# A helical minibinder on 2-C-methyl-D-erythritol 2,4-cyclodiphosphate synthase

The surface the binder covers is a β-sheet face bordered by loops and short stretches of helix. It belongs to 2-C-methyl-D-erythritol 2,4-cyclodiphosphate synthase from Bacillota. The binder has 73 residues, arranged as two helices joined by a loop. All structures here are computed, and every outcome rests on a predicted interface rather than a measured affinity.

Target sequence: MEKYRIGFSVDIHQLSEGNGIYVGGIYIPCNKKSVAHSDGDCLLHAIAESILGALALGDLGKFFPPSDESIKGIASSKIAEFAVSKMFEQNYKINNIDCSIVLESPKLAKYMDEIKTNIAKLLFTDITNVSIKAGTNEKIGELGQGKAIQCFSTVMLVSDNK

Starting binder sequence: RLEEVRQEKRKAQSQARLAKLDAEDYVRNKMNGLSEEEKEELIAEIKSIIEEILQEILAVLNELEAEVAAEEQ

Predicted structure:
Amino acid sequence: MEKYRIGFSVDIHQLSEGNGIYVGGIYIPCNKKSVAHSDGDCLLHAIAESILGALALGDLGKFFPPSDESIKGIASSKIAEFAVSKMFEQNYKINNIDCSIVLESPKLAKYMDEIKTNIAKLLFTDITNVSIKAGTNEKIGELGQGKAIQCFSTVMLVSDNK
Amino acid sequence: RLEEVRQEKRKAQSQARLAKLDAEDYVRNKMNGLSEEEKEELIAEIKSIIEEILQEILAVLNELEAEVAAEEQ
Repeated sequence: MEKYRIGFSVDIHQLSEGNGIYVGGIYIPCNKKSVAHSDGDCLLHAIAESILGALALGDLGKFFPPSDESIKGIASSKIAEFAVSKMFEQNYKINNIDCSIVLESPKLAKYMDEIKTNIAKLLFTDITNVSIKAGTNEKIGELGQGKAIQCFSTVMLVSDNK
Repeated sequence: RLEEVRQEKRKAQSQARLAKLDAEDYVRNKMNGLSEEEKEELIAEIKSIIEEILQEILAVLNELEAEVAAEEQ
């Protein structure tokens, strides 16, 4: 069993007119919604995929196919919980995770502590192991004309058996 | 082991390639309301971010490889 594993993923969701979006499990009221089969939480999807990638288990589509109507509208926290359960099943825990969010609006600054806290809870890790940067590339958000959110997640897992 | 670290480097490169292809597919085939020029600019910038992240991952793994190599001497 490897001492360290690294996973990386990106997730992109189109935005349309609506009443709010989920980011990291936190609902943010605004004039947008995510176009998705789930609750549209781009950050939790990227996190979950990065964990599955670190474990070499494939992508979310393998476990949560878009064609599966039984999971339509599934909360993204359940998807993240699935990835975490696979991590523990293989005797890994989060060493650290670094995320980037590209979003023109709404601004995330006042929600960031809440987002980090919720992610640390979902991943069963200390908040000091969670890094999230938002708005680091505002040009991409402007090129998308506020029509997309992009989330990038890099995770390092560490063996939990010593 | 050196081979385990080398495998992690190859995996990271594969993950980055797949992430670029997935982003390209989403922007071209599933997003609406962007011109062709806007789509290509968005794709190029997303791929640039992915490449930066890959280089950071490879730098960490190169340091780990050097540490493992030193321990085996």

At the outset, binder Ile46, Ile49, Ile50, Ile53, Ile57 and Leu61 line helix 2 and lie along a nonpolar strip that includes target Ile6, Phe8 and Phe152. Helix 1 hydrogen-bonds to the target backbone, and the connecting loop sits near target Gln14 and Lys147. Each variant is made from the current lead, initially the starting design, and compared with it.

## Helix 2 and its neighbours on the sheet

Carrying Ile57 to Phe, the binder is predicted to be greatly impaired relative to the starting design. Binder Ile57 packs against target Ile6 and Thr154, whereas the Phe variant cannot be placed with confidence. A rigid ring may be too bulky for this site.

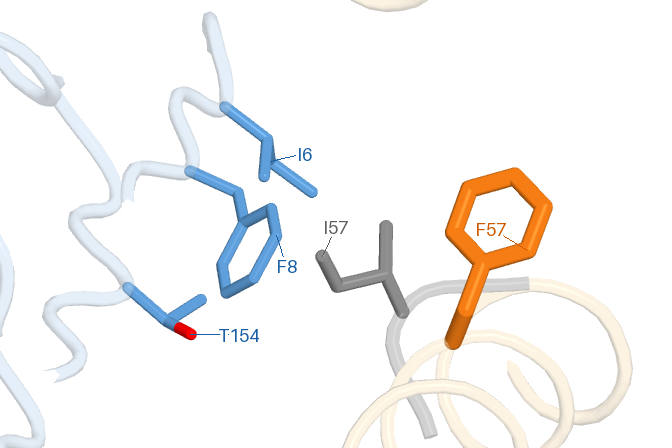
Ile57 to Phe, overlaid on the earlier pose near target Ile6, Phe8 and Thr154, with the old side chain gray, the new one orange and target residues blue. Here and below, any dashes link polar atoms that lie close in one sampled model; some don't hold up in repeat predictions, and the text doesn't count them.

With Tyr26 to Arg, Glu37 to Asn, Leu42 to Ile and Glu45 to Ser, predicted binding improves. Binder Arg26 trades the tyrosine's contacts with target Ile12, His13 and Gln14 for a salt bridge to target Asp11. Binder Ser45 keeps the contact with target Ile140 and adds hydrogen bonds to Asn137 and Gln150, whose amides suit a hydroxyl partner. Binder Ile42 settles against target Gly144, where leucine only grazed Ile140 and Gln150. Position 37 makes no steady contact in either form. The new polar pairings are a plausible explanation, though no single substitution can be credited. All four pass into the current lead.

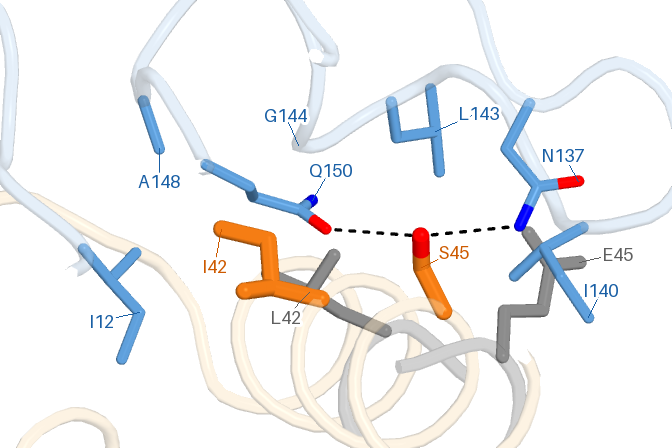
Glu45 to Ser and Leu42 to Ile, with target Asn137, Ile140, Gly144 and Gln150.

It seems from the prediction that the Ile50 to Val variant binds more strongly than the current lead. Isoleucine packs on target Phe8, while valine, one carbon smaller, touches both Phe8 and Phe152. The shorter branched side chain may let the helix sit more snugly against these rings. Val50 is carried forward.

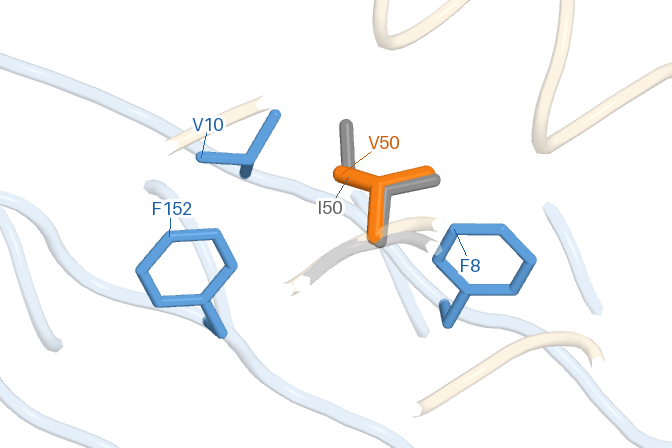
Ile50 to Val, with target Phe8, Val10 and Phe152.

Following Ala19 to Ile, Arg26 to Tyr, Ile42 to Leu and Ser45 to Ile, the binder is expected to bind far more weakly. Binder Ile19 packs more fully on target Phe8 and Val10, and Leu42 shifts from target Gly144 to Ala148 and Gln150. However, binder Tyr26 gives up the salt bridge to target Asp11, Ile45 cannot make the serine's hydrogen bonds, and Val50 slips off target Phe8. The added nonpolar bulk apparently does not repay these losses, and the set is dropped.

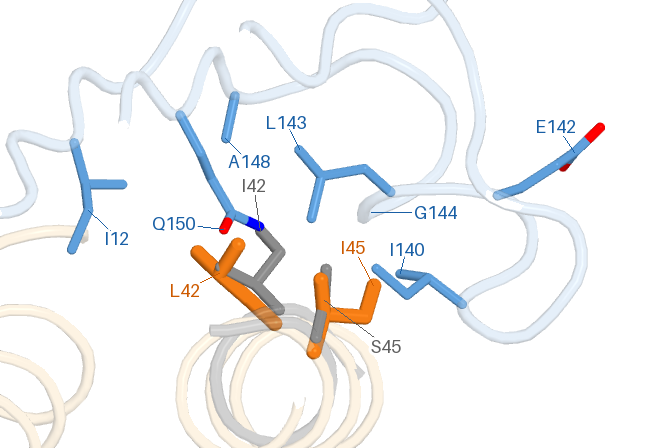
Ser45 to Ile and Ile42 to Leu, with target Ile140, Gly144, Ala148 and Gln150.

When Ile57 to Phe is introduced again, now into the current lead, modelled binding is greatly weakened. This time there is a pose to inspect: isoleucine touches target Ile6, Phe8 and Thr154, but phenylalanine retains only Ile6. Binder Lys11 and Gln15 also lose hydrogen bonds to the backbone of target Ala54 and Gly53, suggesting that the ring disturbs the seating of helix 1 too. Ile57 stays.

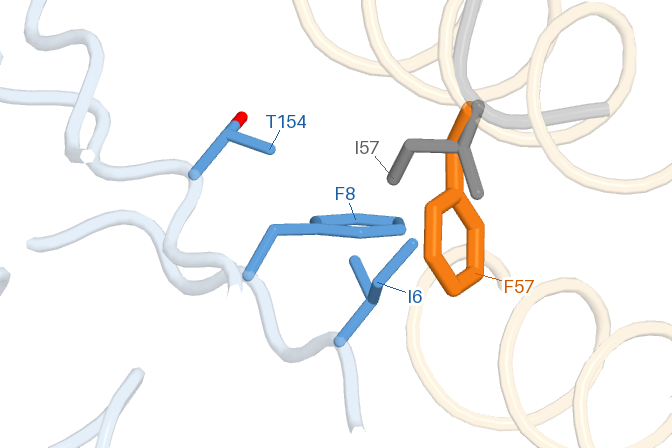
Ile57 to Phe, with target Ile6, Phe8 and Thr154.

## From the target's Ile140 loop to the binder's turn

If Glu41 to Arg, Ile42 to Leu, Ser45 to Glu and Val50 to Ile are introduced, the computed verdict is severe impairment. No reliable complex emerges. Three substitutions restore starting residues, and the fourth reverses the charge of binder Glu41, which hydrogen-bonds to the backbone of target Glu142 and Leu143. Arginine cannot stand in for a carboxylate as an acceptor, but its share of the loss is unknown. None is kept.

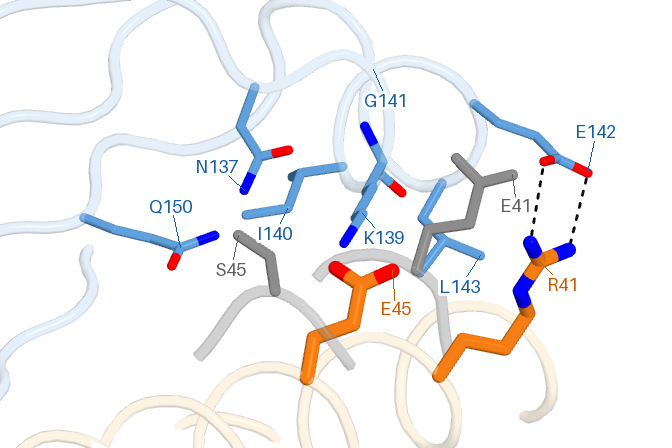
Glu41 to Arg and Ser45 to Glu, with target Asn137, Glu142, Leu143 and Gln150.

Carrying Ser45 to Phe, the binder is impaired in predicted binding. The ring spreads over target Val102, Asn137, Ile140, Gln150 and Phe152, but the hydrogen bonds to Asn137 and Gln150 disappear. Binder Glu41 also loses contact with target Gly141 and Glu142. This single substitution suggests that a small hydroxyl serves the site better than broad nonpolar packing, so Ser45 remains.

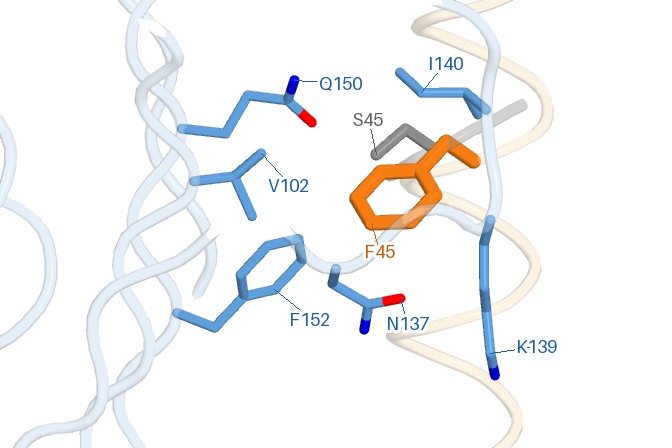
Ser45 to Phe, with target Val102, Asn137, Ile140, Gln150 and Phe152.

With Glu4 to Arg, Lys11 to Glu, Met31 to Phe and Ile42 to Glu, computed binding weakens sharply. Binder Arg4 leaves target Glu2 and sits near the like-charged Arg5, while Glu11 loses the lysine's hydrogen bond to target Ala54. Binder Phe31 adds target His13 to the methionine's contacts, but its neighbours Gly33 and Leu34 lose target Gln14. Binder Glu42 exchanges target Gly144 for Ile12, Leu143 and a hydrogen bond to Gln150, placing a charge among nonpolar groups. Any of these could contribute, and all are discarded.

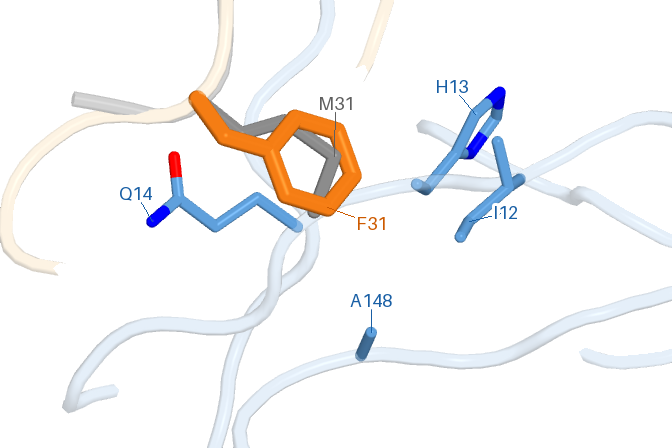
Met31 to Phe, with target Ile12, His13, Gln14 and Ala148.

The Met31 to Trp variant seems, in the model, to bind far less strongly than the current lead. Binder Met31 rests on target Ile12 and Gln14, and with tryptophan the placement of the binder becomes uncertain. A flexible methionine probably fits this edge in a way that a large, rigid indole cannot, and it is retained.

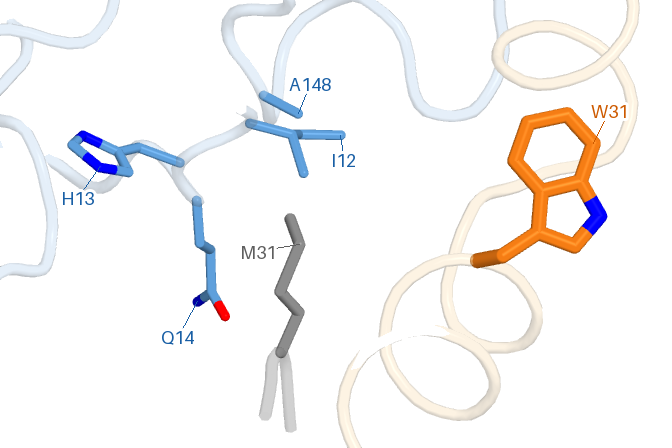
Met31 to Trp, overlaid on the earlier pose near target Ile12, His13, Gln14 and Ala148.

## Both helices and the connecting loop

Following Glu8 to Gln, Ala16 to Ser, Leu34 to Asn and Glu41 to Ala, predicted binding is much weaker. There is no dependable pose to read. In the current lead, binder Glu8 and Glu41 hydrogen-bond to the target backbone, Ala16 touches target Phe8, and Leu34 lies on target Gln14 and Lys147. The set makes two nonpolar contacts polar and removes two carboxylates, so the cause cannot be narrowed down. It is set aside.

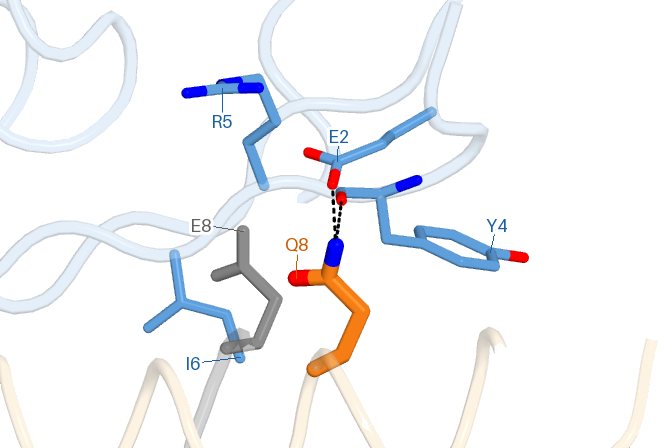
Glu8 to Gln, with target Glu2, Tyr4, Arg5 and Ile6.

When Ala16 to Ser, Glu41 to Arg, Ser45 to Glu and Glu56 to Lys are introduced, binding is predicted to be greatly weakened. Binder Ser16 still touches target Phe8, and position 56 has no steady partner before or after. Binder Arg41 loses its hold on the target loop from Gly141 to Leu143, while Glu45 keeps target Ile140 and Gln150 but loses Asn137. A looser grip on this region is the likeliest reading, and the current lead stands.

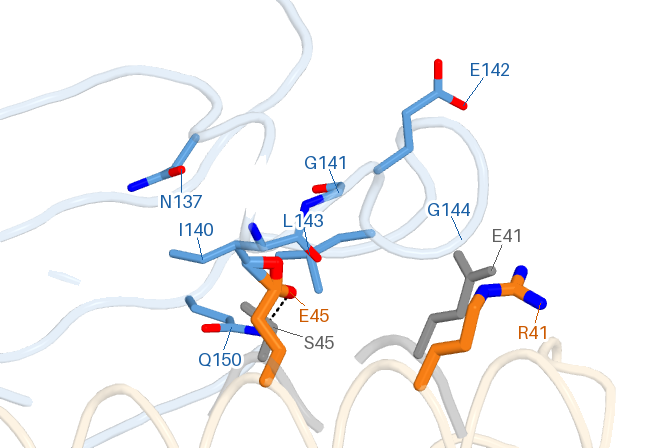
Ser45 to Glu and Glu41 to Arg, with target Asn137, Ile140 through Gly144, and Gln150.

If Lys11 to Leu, Glu38 to Tyr, Val50 to Asn and Ile57 to Glu are introduced, the forecast is a large impairment. The binder no longer has a well-defined position. Tyrosine cannot make the salt bridge from binder Glu38 to target Lys147, nor leucine the hydrogen bond from binder Lys11 to target Ala54. Asn50 and Glu57 would also bring polar groups onto the nonpolar strip around target Phe8, where shedding water is probably costly. The variant is dropped.

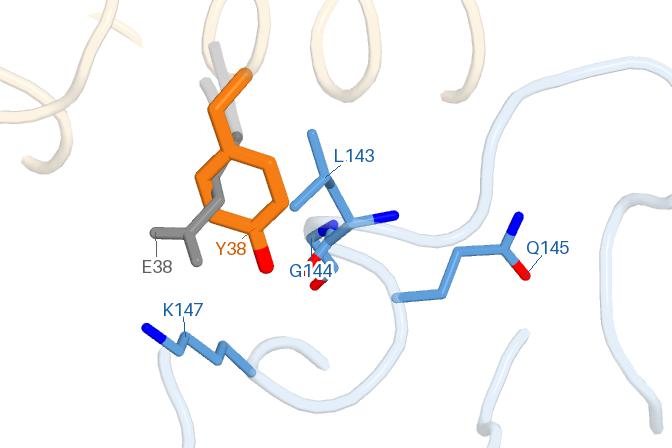
Glu38 to Tyr, overlaid on the earlier pose near target Leu143, Gly144, Gln145 and Lys147.

Carrying Ala16 to Val, the binder is improved in predicted binding. Both side chains touch target Phe8, but valine offers the ring more nonpolar surface, which may explain the gain. Helix 1 also adjusts: binder Glu8 now packs on target Arg5, Gln15 moves a hydrogen bond from target Gly53 to Ile6, and Lys11 loses its bond to target Ala54. Val16 joins the current lead.

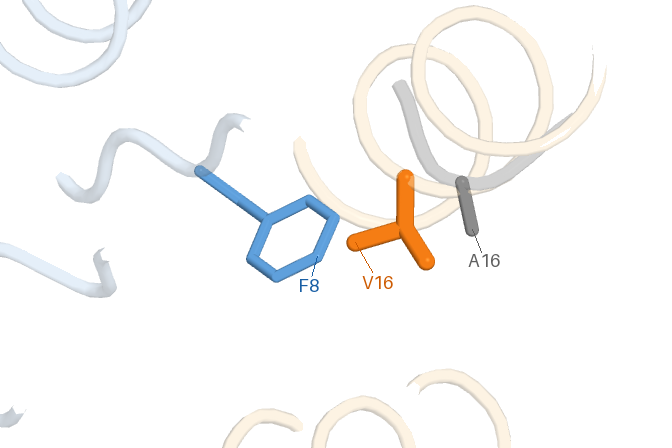
Ala16 to Val, with target Phe8.

With Gly33 to Tyr, modelled binding weakens severely. Binder Gly33 only brushes target Gln14, yet the variant yields no trustworthy complex. That light contact does not explain the result; the loop may need a backbone shape that glycine adopts easily, or lack room for a ring. Gly33 stays.

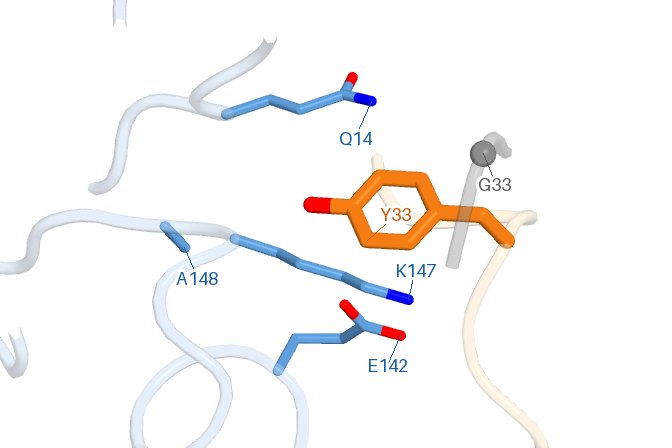
Gly33 to Tyr, with target Gln14, Glu142, Lys147 and Ala148.

It seems that the Gln7 to Asn variant binds about as strongly as the current lead, according to the prediction. Either amide only skims target Glu2, so shortening this peripheral side chain probably matters little. Gln7 is kept.

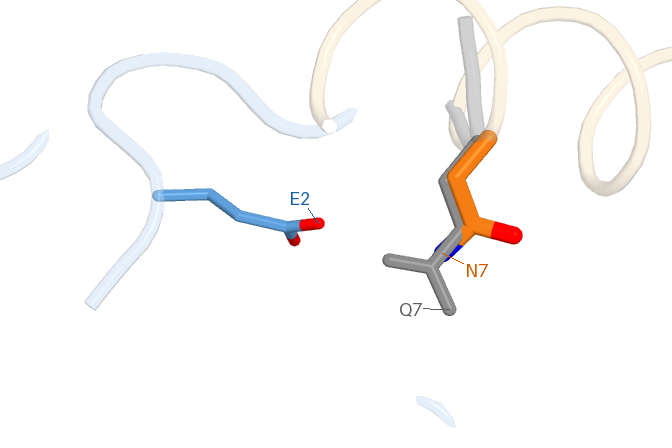
Gln7 to Asn, with target Glu2.

Following Glu38 to Asp, Ile49 to Phe, Val50 to Leu and Leu64 to Glu, the binder is expected to bind much more weakly. Its pose is too uncertain to assign contacts. The shorter binder Asp38 may not reach target Lys147, Phe49 and Leu50 add bulk where the current lead meets target Phe152 and Phe8, and Glu64 replaces a leucine lying on target Tyr4. These possibilities cannot be separated, and nothing is carried forward.

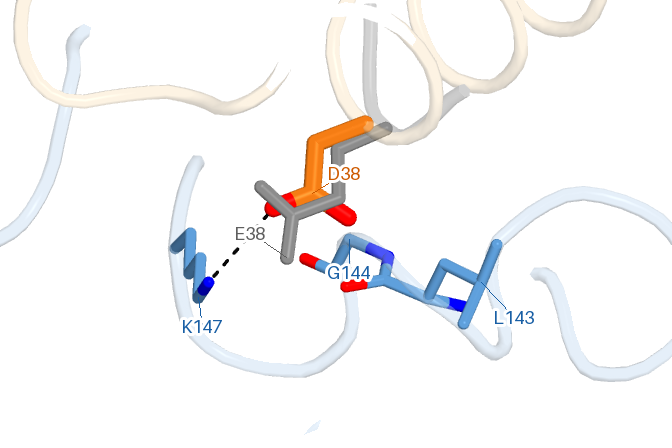
Glu38 to Asp, with target Leu143, Gly144 and Lys147.

## The middle of helix 1 and its surroundings

When Asp22 to Glu is introduced, predicted binding is left essentially unchanged. Binder Asp22 has no steady partner, and the longer glutamate approaches target Asp59. Water may screen these like charges, as there is no evident penalty. The current lead keeps Asp22.

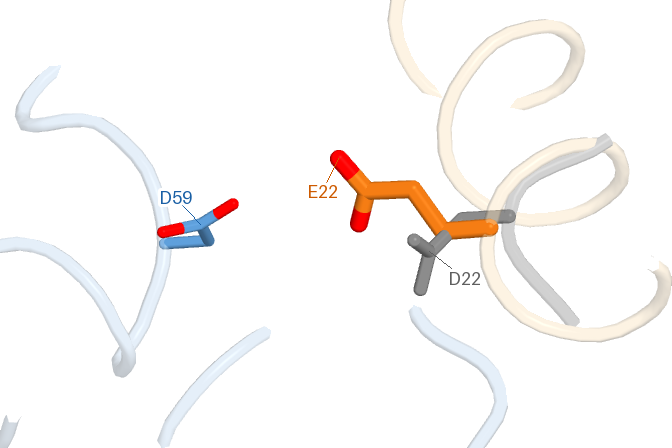
Asp22 to Glu, with target Asp59.

If Gln15 to Glu, Arg26 to Tyr, Ile42 to Leu and Ala44 to Glu are introduced, the computed verdict is impairment. Binder Gln15 hydrogen-bonds to the backbone of target Ile6 and Phe8, but glutamate, lacking the amide donor, makes only glancing contact. Binder Tyr26 again forfeits the salt bridge to target Asp11, and Leu42 again moves from target Gly144 to Ala148 and Gln150. New packing of binder Glu44 on target Ile140 apparently does not compensate, and the set is not adopted.

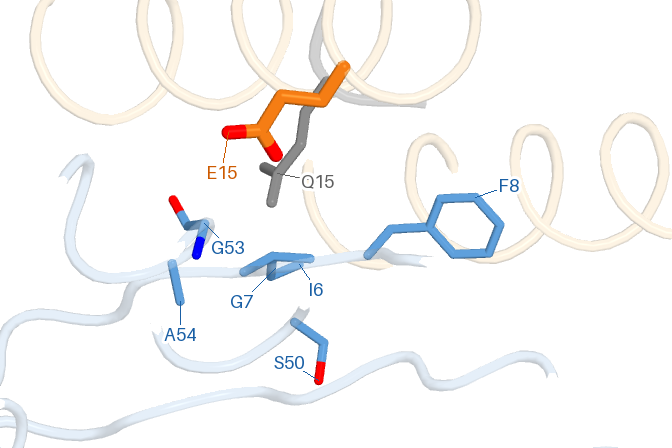
Gln15 to Glu, with target Ile6, Gly7, Phe8, Gly53 and Ala54.

Carrying Ala19 to Glu, the binder is essentially unchanged in predicted binding. Glutamate keeps the alanine's contact with target Phe8 and adds hydrogen bonds to target Ser9 and the Val10 backbone. It also approaches target Glu49, and that repulsion, along with the cost of shedding water, may cancel the benefit. Ala19 remains.

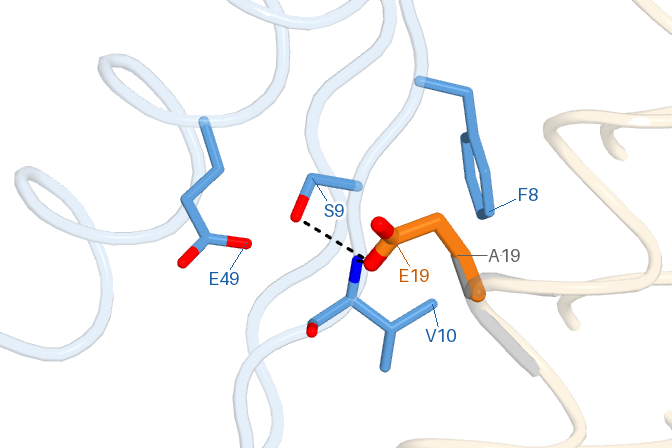
Ala19 to Glu, with target Phe8, Ser9, Val10 and Glu49.

## What this surface wants from a binder

The best design overall carries Ala16 to Val, Tyr26 to Arg, Glu37 to Asn, Leu42 to Ile, Glu45 to Ser and Ile50 to Val. It is predicted to bind far better than the starting design, with a confidently modelled interface.

Final binder sequence: RLEEVRQEKRKAQSQVRLAKLDAEDRVRNKMNGLSENEKEEIIASIKSIVEEILQEILAVLNELEAEVAAEEQ

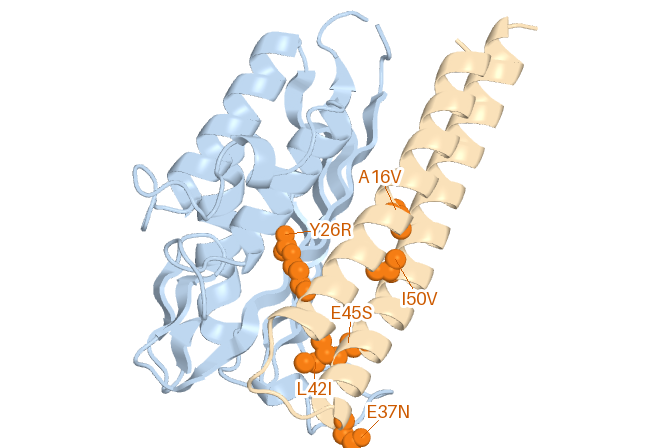
The final complex, with the target pale blue, the binder pale orange and side chains that differ from the start shown as orange spheres.

The predictions favor compact, branched nonpolar side chains over target Ile6, Phe8 and Phe152. Single substitutions support binder Val16, Val50 and Ile57, while Ile49, Ile53 and Leu61 complete the strip.

Around that strip, they favor well-matched polar groups, most directly a small hydroxyl at binder position 45 for target Asn137 and Gln150. Binder Arg26 and Glu38 pair with target Asp11 and Lys147, Gln15 and Glu41 bond to the target backbone, and Ile42 rests on target Gly144, although these five positions are only ever changed in combination.

The predictions argue against the large aromatics tried at binder positions 31, 33, 45 and 57 and, less directly, against polar groups at 50 and 57. Binder positions 7, 19 and 22 tolerate the polar substitutions tried without gaining from them. On this surface, additional contacts alone do not ensure better predicted binding; side-chain size and chemistry need to match the site.